Target, the Retron Se72 cold shock-like protein from Salmonella heidelberg: MENGFVNFYDHVKGYGFIRRERGRDVFFRYDDFLFLGHDVDICKGILVRFKLEKTDKGFKAVAIQKV

Starting antibody Fv, numbered sequentially along each chain: VH: QVQLVQSGAEVKKPGASVKVSCKASGYTFTSYYMHWVRQAPGQGLEWMGYINSNPGVTKYAQNFQDRVTMTRDTSISTAYMELSRLRSDDTAVYYCAREPWEDGPIFAMDYWGQGTTVTVSS VL: DIVMSQSPSSLSASVGDRVTITCKSSQSLYYSDMNENLLAWYQQKPGKSPKLLIYWASTRESGVPDRFSGSGSGTDFTLTISSLQPEDFATYYCQQSLSDDTFGQGTKLEIK

A model of the two together, with the target as the first chain:
């Protein structure tokens, strides 16, 4: 698990990027957020906790939680 | 087929600026980061930063933060790197190099442009 | 900054030889959530741009011959060429991507 913040989010297409504490920004999709009993308003600037998951082509952010 | 074609060699005086272009073809430009890396004569590789081709967000290496500007024009699939206040030790070959971000970053640069030689001399 | 150190700085070898090049980082490159080490290897021939060989310490890029392999974890990594071919004489760089990218100083592989 690591910390970061949403640096960009496209509300129409449902994807964005997380700025990490160090290294590359990482891609995420809306459905990779964990909604702990209610909707999370995803927007630029929100603080998040997440992990990187390996894909066939690279890594993506998953298990994303608003801090 | 993927291509990254960079602008031609430049000769500059100290204190000037240089803007290098990198035109992409053969892939979806807006699904990749574009990195800039330089190599001084007889030296190794030095990372300068990247731009996300969409939405145009940048991250610069600390040593270049105050002198480098990275931009892009998505309509012509072209990235740009501008380095200002040139010194003689900025003489180097400047490379663009891509990294996918759709489907996640691979934490590596999978294709490199041919390089642009910039010579800074008085 | 994470410092990357390669050894040797140069070596001479013959076609058909097995060669190893090492790379050490000043911090562990292991990311436990991904179970991967964030290290890449590049090949650069004189007058040419670098080409990606290996990423995540041991994954070969598409089109890279089987004779190239990467190994290691944490702070110690190795690039191995199992049987040198004439086209393998080049300078090799390791690169970390856990933080802002840094490269090793390079290892020049020359024909004997």
């Amino acid at each position: 698990m690591e910390n970061g913040f949403v640096n960009f989010y496209d509300h129409v297409k449902g994807y964005g990027f997380i700025r990490r504490e160090r290294g590359r920004d990482v891609f995420f999709r809306y459905d990779d957020f964990l909604f702990l009993g209610h909707d999370v308003d995803i927007c630029k600037g929100i603080l998040v906790r997440f992990k990187l998951e390996k894909t066939d082509k690279g890594f993506k952010a998953v298990a994303i939680q608003k801090v | 087929q993927v291509q990254l074609v960079q602008s031609g060699a430049e000769v500059k005086k100290p204190g000037a600026s240089v803007k290098v272009s990198c035109k992409a073809s053969g892939y979806t430009f807006t699904s990749y980061y574009m990195h800039w890396v330089r190599q001084a004569p007889g030296q190794g590789l030095e990372w300068m930063g990247y731009i996300n081709s969409n939405p145009g967000v940048t991250k610069y290496a600390q040593n270049f933060q105050d002198r480098v500007t990275m931009t892009r024009d998505t309509s012509i699939s072209t990235a740009y790197m501008e380095l200002s206040r040139l010194r003689s030790d900025d003489t180097a070959v400047y490379y663009c190099a891509r990294e996918p971000w759709e489907d996640g970053p691979i934490f590596a640069m999978d294709y490199w442009g041919q390089g642009t030689t910039v010579t800074v001399s008085s | 900054d994470i410092v990357m150190s390669q050894s040797p700085s140069s070596l001479s070898a013959s076609v058909g030889d097995r060669v190893t090049i090492t790379c050490k980082s000043s911090q562990s490159l292991y990311y436990s959530d991904m179970n991967e080490n964030l290290l890449a290897w590049y090949q650069q021939k004189p007058g040419k741009s670098p080409k990606l060989l290996i990423y995540w310490a041991s994954t070969r890029e598409s089109g890279v011959p089987d004779r190239f392999s990467g190994s290691g974890s944490g702070t110690d990594f190795t690039l191995t060429i199992s049987s040198l071919q004439p086209e393998d004489f080049a300078t090799y760089y390791c690169q970390q991507s856990l933080s802002d990218d840094t490269f090793g100083q390079g290892t020049k592989l020359e024909i004997k």

All structures and outcomes described here are computed predictions, and none has been measured.

## Trial 1: heavy-chain 58

The edit is T to W at heavy-chain position 58, in CDR-H2, where threonine only grazes target R19. It is predicted to be harmless but no help, so the starting design remains the parent sequence, the best so far and the base for the next edit. W58 hydrogen-bonds to target R19 through its own backbone, which suggests that the large ring adds little.

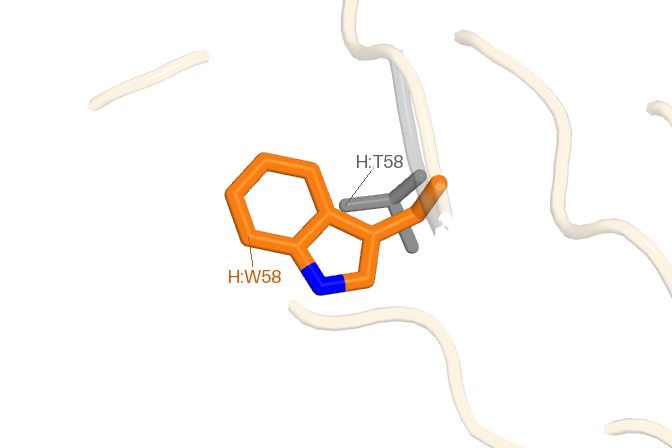
T to W at heavy-chain position 58, old side chain gray and new orange, with no target residue (blue in other close-ups) near enough to draw. Each close-up shows one of several predicted models, with close polar atoms joined by dashes; the discussion ignores those that don't recur across predictions.

## Trial 2: heavy-chain 104

G to I at heavy-chain position 104 replaces a CDR-H3 glycine lying loosely against target G58, F59 and K60. Computed binding goes down sharply, and the edit is dropped. No reliable structure of the complex emerges. The loop may need glycine's small size or backbone freedom here.

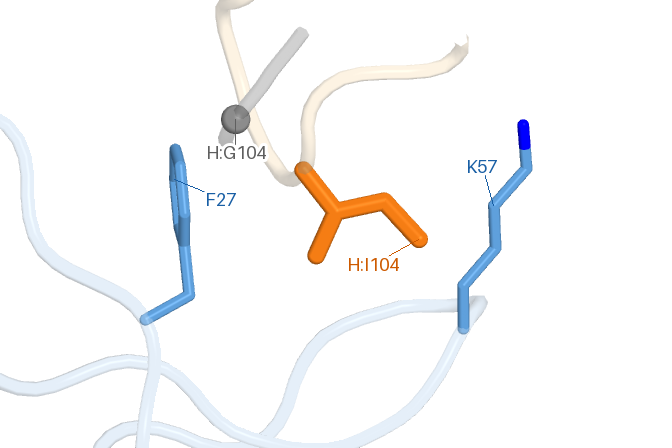
G to I at heavy-chain position 104, overlaid in the new pose, with target F27 and K57.

## Trial 3: heavy-chain 58 and 101, light-chain 33

The heavy-chain edits are T to Q at position 58, near target R19, and W to V at position 101, whose ring rests on target Y15, F17 and F27. D to L at light-chain position 33 replaces a hydrogen-bond partner of the target M1 backbone.

The variant underperforms badly in silico and is discarded. Its placement on the target is uncertain. Lost aromatic packing and the lost hydrogen bond are both plausible causes, which this trial cannot separate.

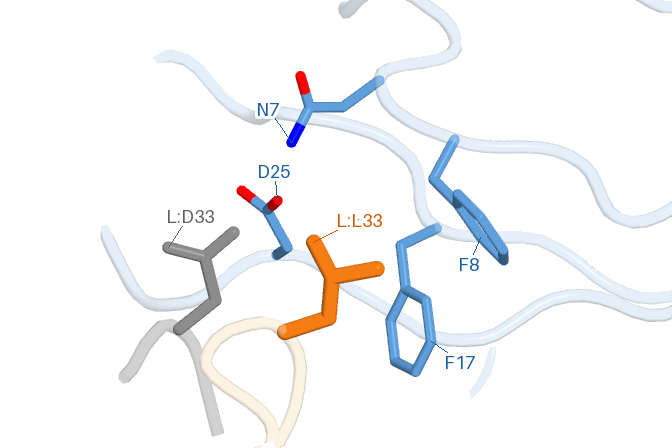
D to L at light-chain position 33, overlaid in the new pose, with target N7, F8, F17 and D25.

## Trial 4: heavy-chain 58 and 104, light-chain 33

T to Y at heavy-chain position 58 and G to W at position 104 enlarge residues that brush target R19 and G58 to K60, respectively. D to I at light-chain position 33 removes the aspartate bonded to target M1.

The predicted effect is negative, and the parent sequence stays. The antibody docks differently: heavy-chain W104 meets target F17, F27 and K57 to F59, heavy-chain Y58 lies near target V12, and light-chain I33 reaches target F8 and F17. The added bulk may not fit the original arrangement.

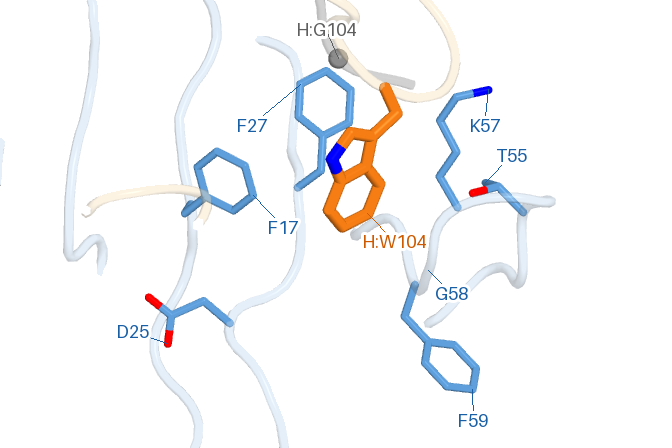
G to W at heavy-chain position 104, overlaid in the new pose, with target F17, F27, K57, G58 and F59.

## Trial 5: light-chain 95

Q to Y at light-chain position 95 changes a CDR-L3 residue in marginal contact with target R24. The edit is predicted to be very harmful and is not kept. The complex is too uncertain to show why, though tyrosine might crowd the junction between the antibody chains.

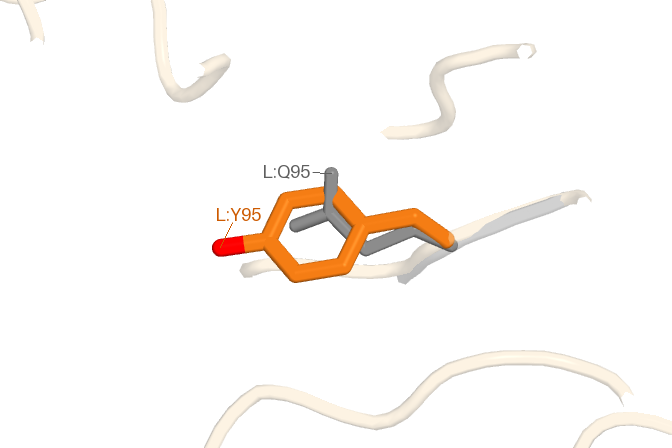
Q to Y at light-chain position 95, overlaid in the new pose, with no target residue near enough to draw.

## Trial 6: heavy-chain 55, 103 and 108

The heavy-chain edits are P to F at position 55, D to Q at position 103 and A to Y at position 108. The proline sits against target F8 and F17, the aspartate's backbone bonds to target T55, and the alanine skims target R24.

Computed binding goes down, so none is retained. With no dependable pose, crowding by the new rings is only a possible explanation.

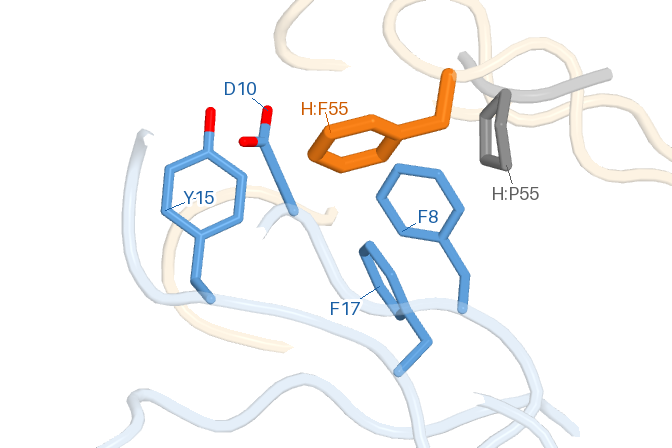
P to F at heavy-chain position 55, with target F8, D10, Y15 and F17.

## Trial 7: heavy-chain 101 and 107, light-chain 33

W to L at heavy-chain position 101 changes the residue covering target Y15, F17 and F27, and F to Y at position 107 changes the one against target R24 and F59. D to L at light-chain position 33 replaces the partner of target M1.

The predicted effect is strongly negative, and the set is dropped. The binding mode is unresolved. As in trial 3, heavy-chain W101 and light-chain D33 are lost together, so either could contribute, as could the new tyrosine.

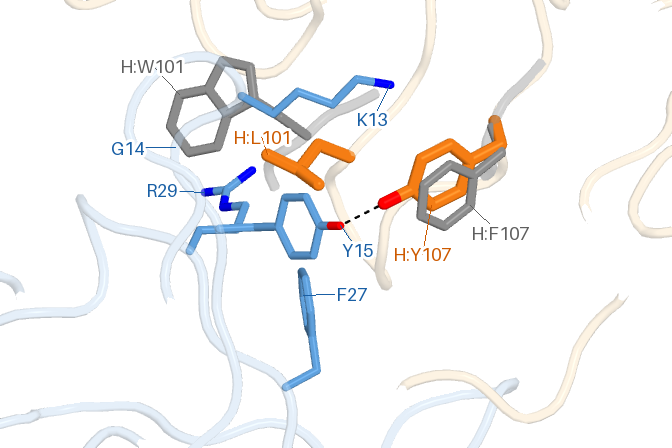
W to L at heavy-chain position 101 and F to Y at 107, overlaid in the new pose, with target Y15, F27 and R29.

## Trial 8: heavy-chain 55, 105 and 106

The heavy-chain edits are P to V at position 55, P to E at position 105 and I to D at position 106. P55 contacts target F8 and F17, P105 touches target V26 and pairs backbones with target F59, and I106 grazes target K57 and G58.

Computed binding holds about level, leaving the parent sequence in place. In a shifted pose, V55 keeps the proline's partners, E105 lies against target G58 and F59, and D106 forms a salt bridge with target R20. Heavy-chain Y33 and Y50 lose their bonds to the target D25 backbone, perhaps cancelling the gains.

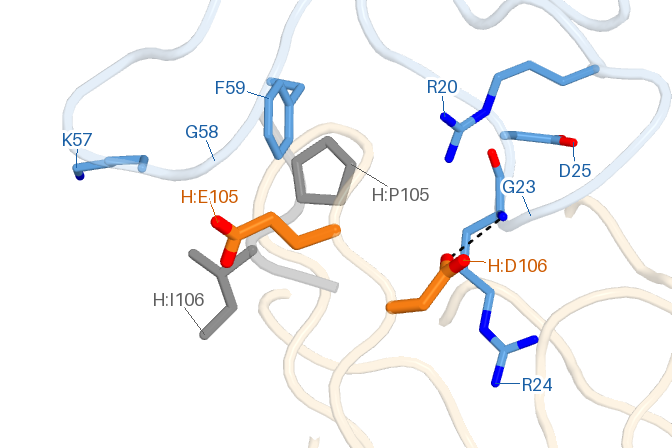
P to E at heavy-chain position 105 and I to D at 106, with target R20, G23, R24, G58 and F59.

## Trial 9: light-chain 31

Y to D at light-chain position 31 replaces a CDR-L1 tyrosine that hydrogen-bonds to target E2 and leans on target E2 and L52.

The variant outperforms the parent sequence in silico by a wide margin and takes its place. D31 forms a salt bridge with target R20. That pairing probably outweighs both the lost ring contacts and the like charge of target E2, now close to light-chain D31 and D33.

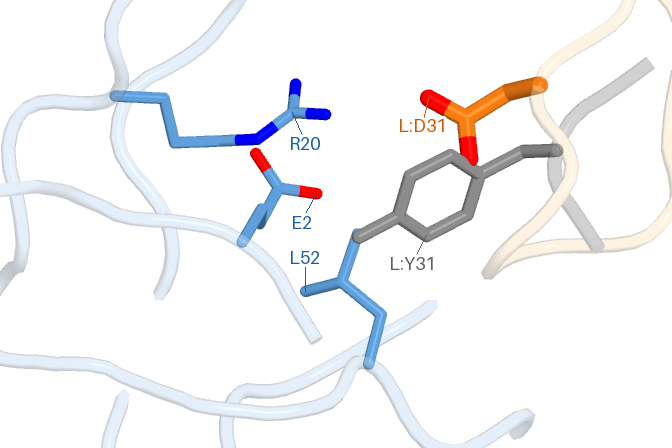
Y to D at light-chain position 31, with target E2, R20 and L52.

## Trial 10: heavy-chain 107

F to D at heavy-chain position 107 exchanges the ring against target R24 and F59 for a short acid. The edit is predicted to be harmful and is set aside. D107 hardly reaches target R24 and forms no salt bridge, while heavy-chain Y33 and H35 also lose their packing against that arginine. This spot appears to need a broad nonpolar surface more than an opposite charge.

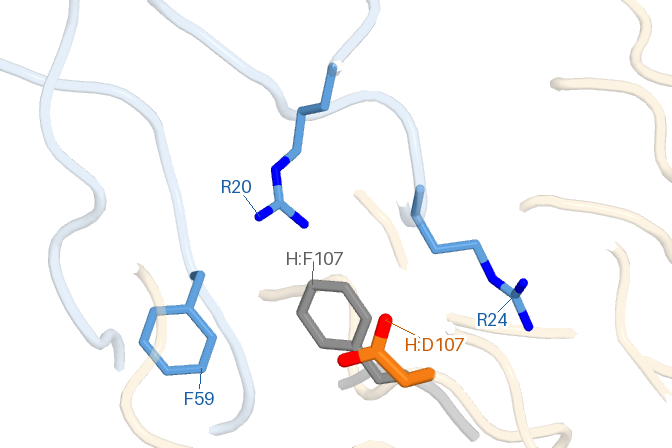
F to D at heavy-chain position 107, with target R20, R24 and F59.

## Trial 11: heavy-chain 57, 101 and 105

The heavy-chain edits are V to L at position 57, W to Q at position 101 and P to E at position 105. V57 lies loosely by target N7, R19 and D25, and W101 covers target F17 and F27. P105 contacts target R24, V26 and the F59 backbone.

The predicted effect is neutral, and the parent sequence stands. L57 reaches target F8 and F17, Q101 retains target F17, and E105 adds a hydrogen bond to the target F27 backbone. The tryptophan is replaceable in this combination, possibly because the other edits compensate.

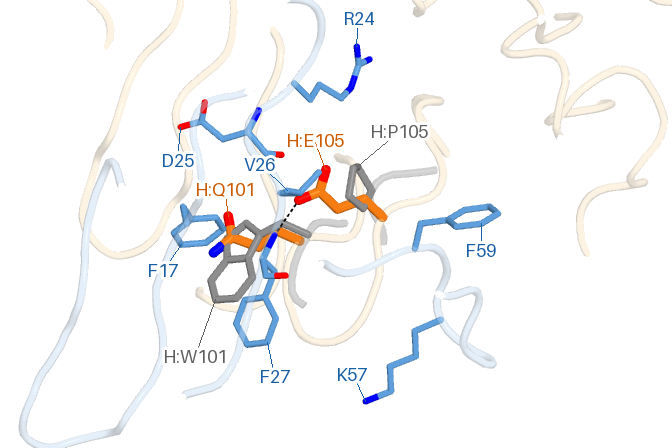
P to E at heavy-chain position 105 and W to Q at 101, with target F17, V26, F27 and F59.

## Trial 12: heavy-chain 57, 59 and 107

V to N at heavy-chain position 57 comes with K to D at position 59 and F to W at position 107. The valine skims target N7, R19 and D25, the lysine bonds to the target G23 backbone, and the phenylalanine meets target R24 and F59.

The combination underperforms in silico and is not kept. N57 remains peripheral, D59 loses the hydrogen bond, and W107 keeps the ring contacts while adding target V26. The lost bond or the larger ring may be responsible.

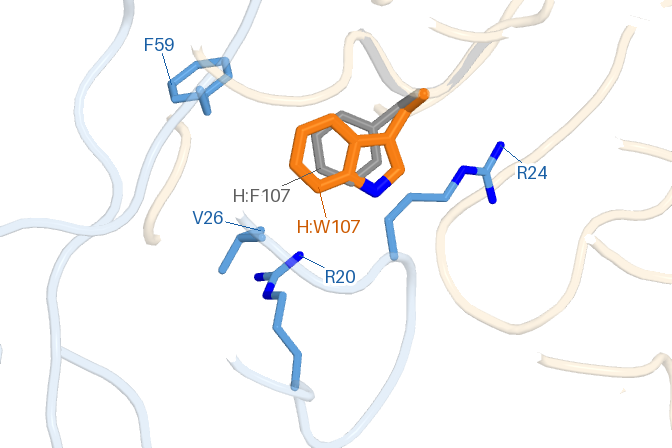
F to W at heavy-chain position 107, with target R20, R24, V26 and F59.

## Trial 13: heavy-chain 54 and 101, light-chain 27

N to W at heavy-chain position 54 replaces a hydrogen-bond partner of target Y15, and W to L at position 101 shrinks the residue on target F17 and F27. Q to R at light-chain position 27 changes a glutamine just within reach of target R22.

Computed binding goes down steeply, and all are dropped. No trustworthy pose is available. Bulk at 54, lost ring packing and repulsion between arginines are all candidate causes.

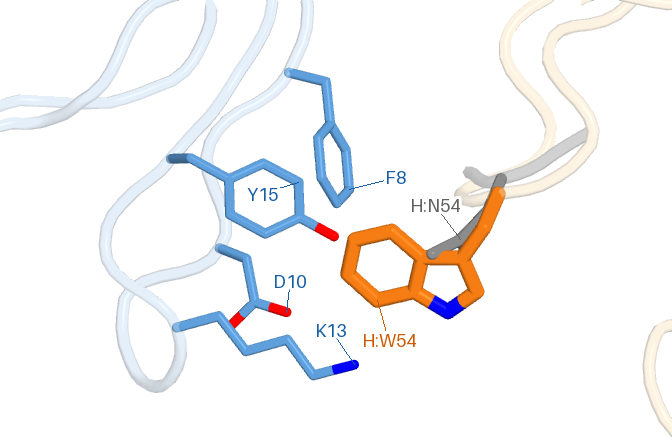
N to W at heavy-chain position 54, with target F8, D10, K13 and Y15.

## Trial 14: heavy-chain 104, 105 and 106

The heavy-chain edits are G to I at position 104, P to F at position 105 and I to P at position 106. This stretch runs along target K57 to K60, with the proline also touching target R24 and V26.

The set is predicted to be severely harmful and is discarded. The complex cannot be placed reliably. Removing glycine and moving proline probably reshapes CDR-H3, and the isoleucine at 104 is already very costly alone in trial 2.

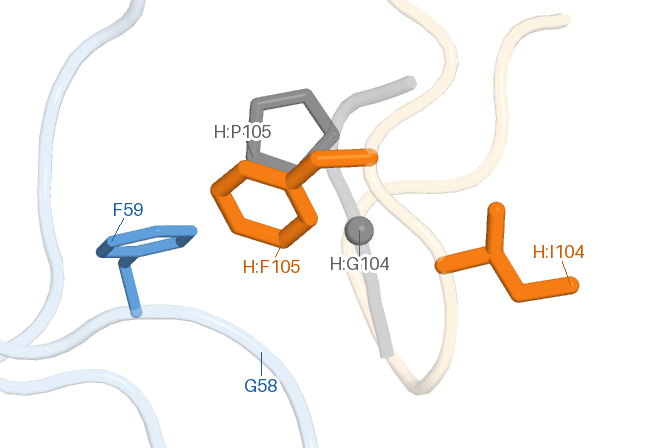
P to F at heavy-chain position 105 and G to I at 104, overlaid in the new pose, with target G58 and F59.

## Trial 15: light-chain 33

D to L at light-chain position 33 now appears alone. The aspartate hydrogen-bonds to the target M1 backbone and sits near the like charge of target E2.

The predicted effect is large and negative, so the aspartate stays. L33 nestles against target M1, E2, F50 and L52, but heavy-chain Y33, H35 and Y50 lose contacts with target R24 and D25. The new packing may come at the expense of the grip on that loop. This edit could also explain much of trials 3 and 7, although their parent sequence differs.

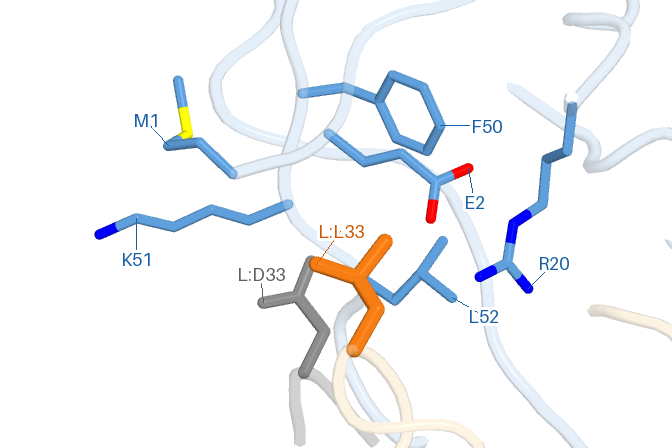
D to L at light-chain position 33, with target M1, E2, F50 and L52.

## Trial 16: heavy-chain 103, light-chain 33 and 98

D to E at heavy-chain position 103 lengthens an acid near target D56 whose backbone bonds to target T55. The light-chain edits are D to L at position 33, beside target M1 and E2, and L to Y at position 98, which touches target R22 and the G23 backbone.

This variant underperforms in silico and is left behind. E103 adds a backbone bond to target G58, L33 contacts target M1, E2 and L52, and Y98 hydrogen-bonds to target R22. The loss is smaller than with L33 alone, suggesting that the other edits together partly offset it.

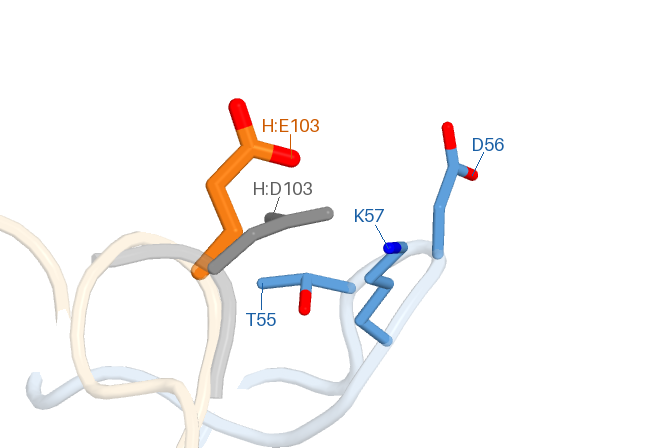
D to E at heavy-chain position 103, with target T55, D56 and K57.

## Trial 17: heavy-chain 55 and 105, light-chain 98

The heavy-chain edits are P to V at position 55, against target F8 and F17, and P to Q at position 105, against target R24, V26 and the F59 backbone. They join L to Y at light-chain position 98, beside target R22 and G23.

Computed binding goes up, and this becomes the parent sequence. V55 keeps its aromatic partners, while Q105 holds the target F59 backbone and adds a bond to that of target D25. Y98 both contacts and hydrogen-bonds to target R22, which also gains a salt bridge from light-chain D31. The added polar contacts probably help, but no edit can be credited individually.

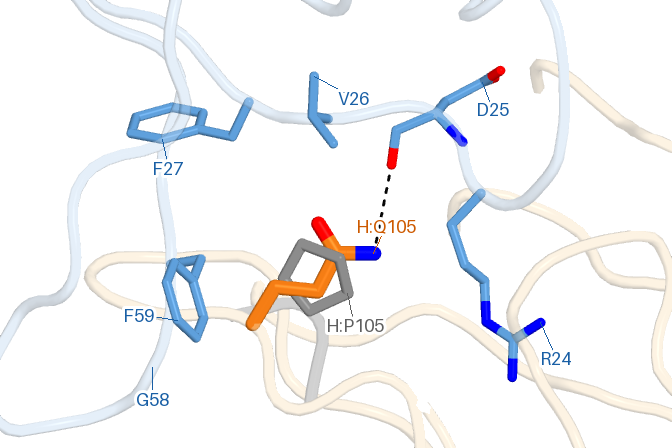
P to Q at heavy-chain position 105, with target R24, D25, V26 and F59.

## Trial 18: heavy-chain 54, 102 and 103

The heavy-chain edits are N to L at position 54, E to W at position 102 and D to E at position 103. N54 hydrogen-bonds to target Y15, both acids form salt bridges with target R29, and the D103 backbone bonds to target T55.

Together they are predicted to be helpful and enter the parent sequence. L54 rests on target Y15, and W102 spreads over target F27, K57 and G58. E103 only brushes target K57, whose backbone now pairs with heavy-chain G104. Covering the exposed aromatic rings plausibly repays the lost salt bridges, though the individual contributions are unknown.

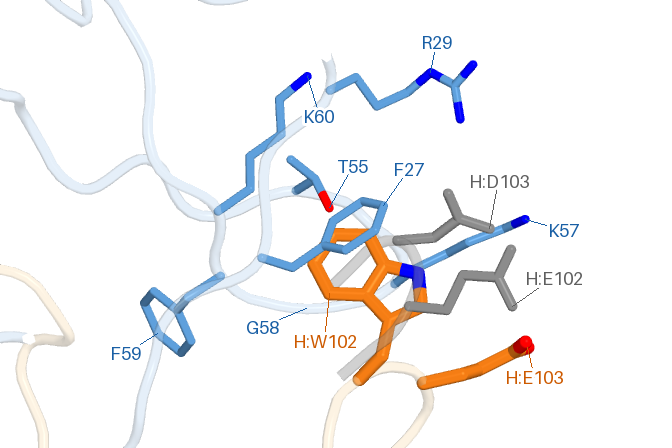
E to W at heavy-chain position 102 and D to E at 103, with target F27, R29, T55, K57 and G58.

## Trial 19: heavy-chain 99, 102 and 107

E to D at heavy-chain position 99 shortens an acid that lies along target R24 and forms a salt bridge with it. W to G at position 102 removes the ring on target F27, K57 and G58. F to Y at position 107 adds a hydroxyl beside target R24 and F59.

The variant greatly underperforms in silico, and the parent sequence is retained. D99 keeps the salt bridge without the packing, G102 makes little contact, and Y107 loses target F59. Heavy-chain W101 also leaves target F27. Reduced nonpolar contact is the likely cause, but it cannot be assigned to one edit.

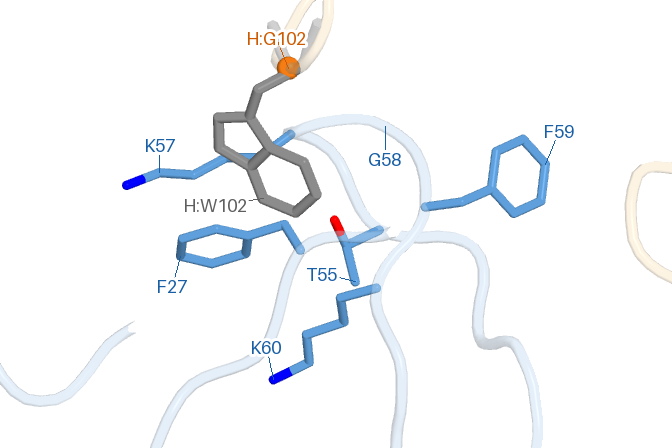
W to G at heavy-chain position 102, with target F27, K57, G58 and F59.

## Final design

The best design overall comes from trial 18: VH: QVQLVQSGAEVKKPGASVKVSCKASGYTFTSYYMHWVRQAPGQGLEWMGYINSLVGVTKYAQNFQDRVTMTRDTSISTAYMELSRLRSDDTAVYYCAREPWWEGQIFAMDYWGQGTTVTVSS VL: DIVMSQSPSSLSASVGDRVTITCKSSQSLYDSDMNENLLAWYQQKPGKSPKLLIYWASTRESGVPDRFSGSGSGTDFTLTISSLQPEDFATYYCQQSYSDDTFGQGTKLEIK

It far outperforms the starting design in silico. Its light-chain edits are Y to D at position 31 and L to Y at position 98. Its heavy-chain edits are N to L at position 54, P to V at 55, E to W at 102, D to E at 103 and P to Q at 105. Its interface is predicted with confidence.

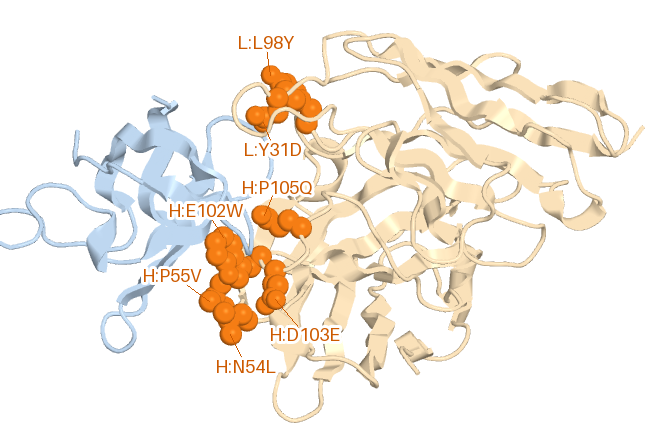
The whole final complex, target pale blue and binder pale orange, with side chains that differ from the start as orange spheres.

## What the predictions favor

On the target's aromatic strands, the predictions favor nonpolar cover. Heavy-chain L54, V55 and V57 lie over the patch of target F8, Y15 and F17, while heavy-chain W101 and W102 together cover target F17 and F27. Heavy-chain F107 spans target R24 and F59.

Around the target's arginines, they favor acids and hydrogen-bonding groups. Light-chain D31, the only gain isolated to one edit, pairs with target R20 and R22, and light-chain Y98 also holds target R22. Heavy-chain E99 and light-chain D101 form salt bridges with target R24. Heavy-chain Y33, G104 and Q105 bond to the target backbone at D25, K57 and F59, respectively.

The clearest things to avoid are isoleucine in place of heavy-chain G104, aspartate in place of heavy-chain F107, tyrosine at light-chain 95 and leucine at light-chain 33. Each lowers predicted binding on its own, the last despite adding contacts and removing a like-charge pairing. The predictions favor new contacts that fit the existing pose and preserve the hold on the target's loop from R22 to D25.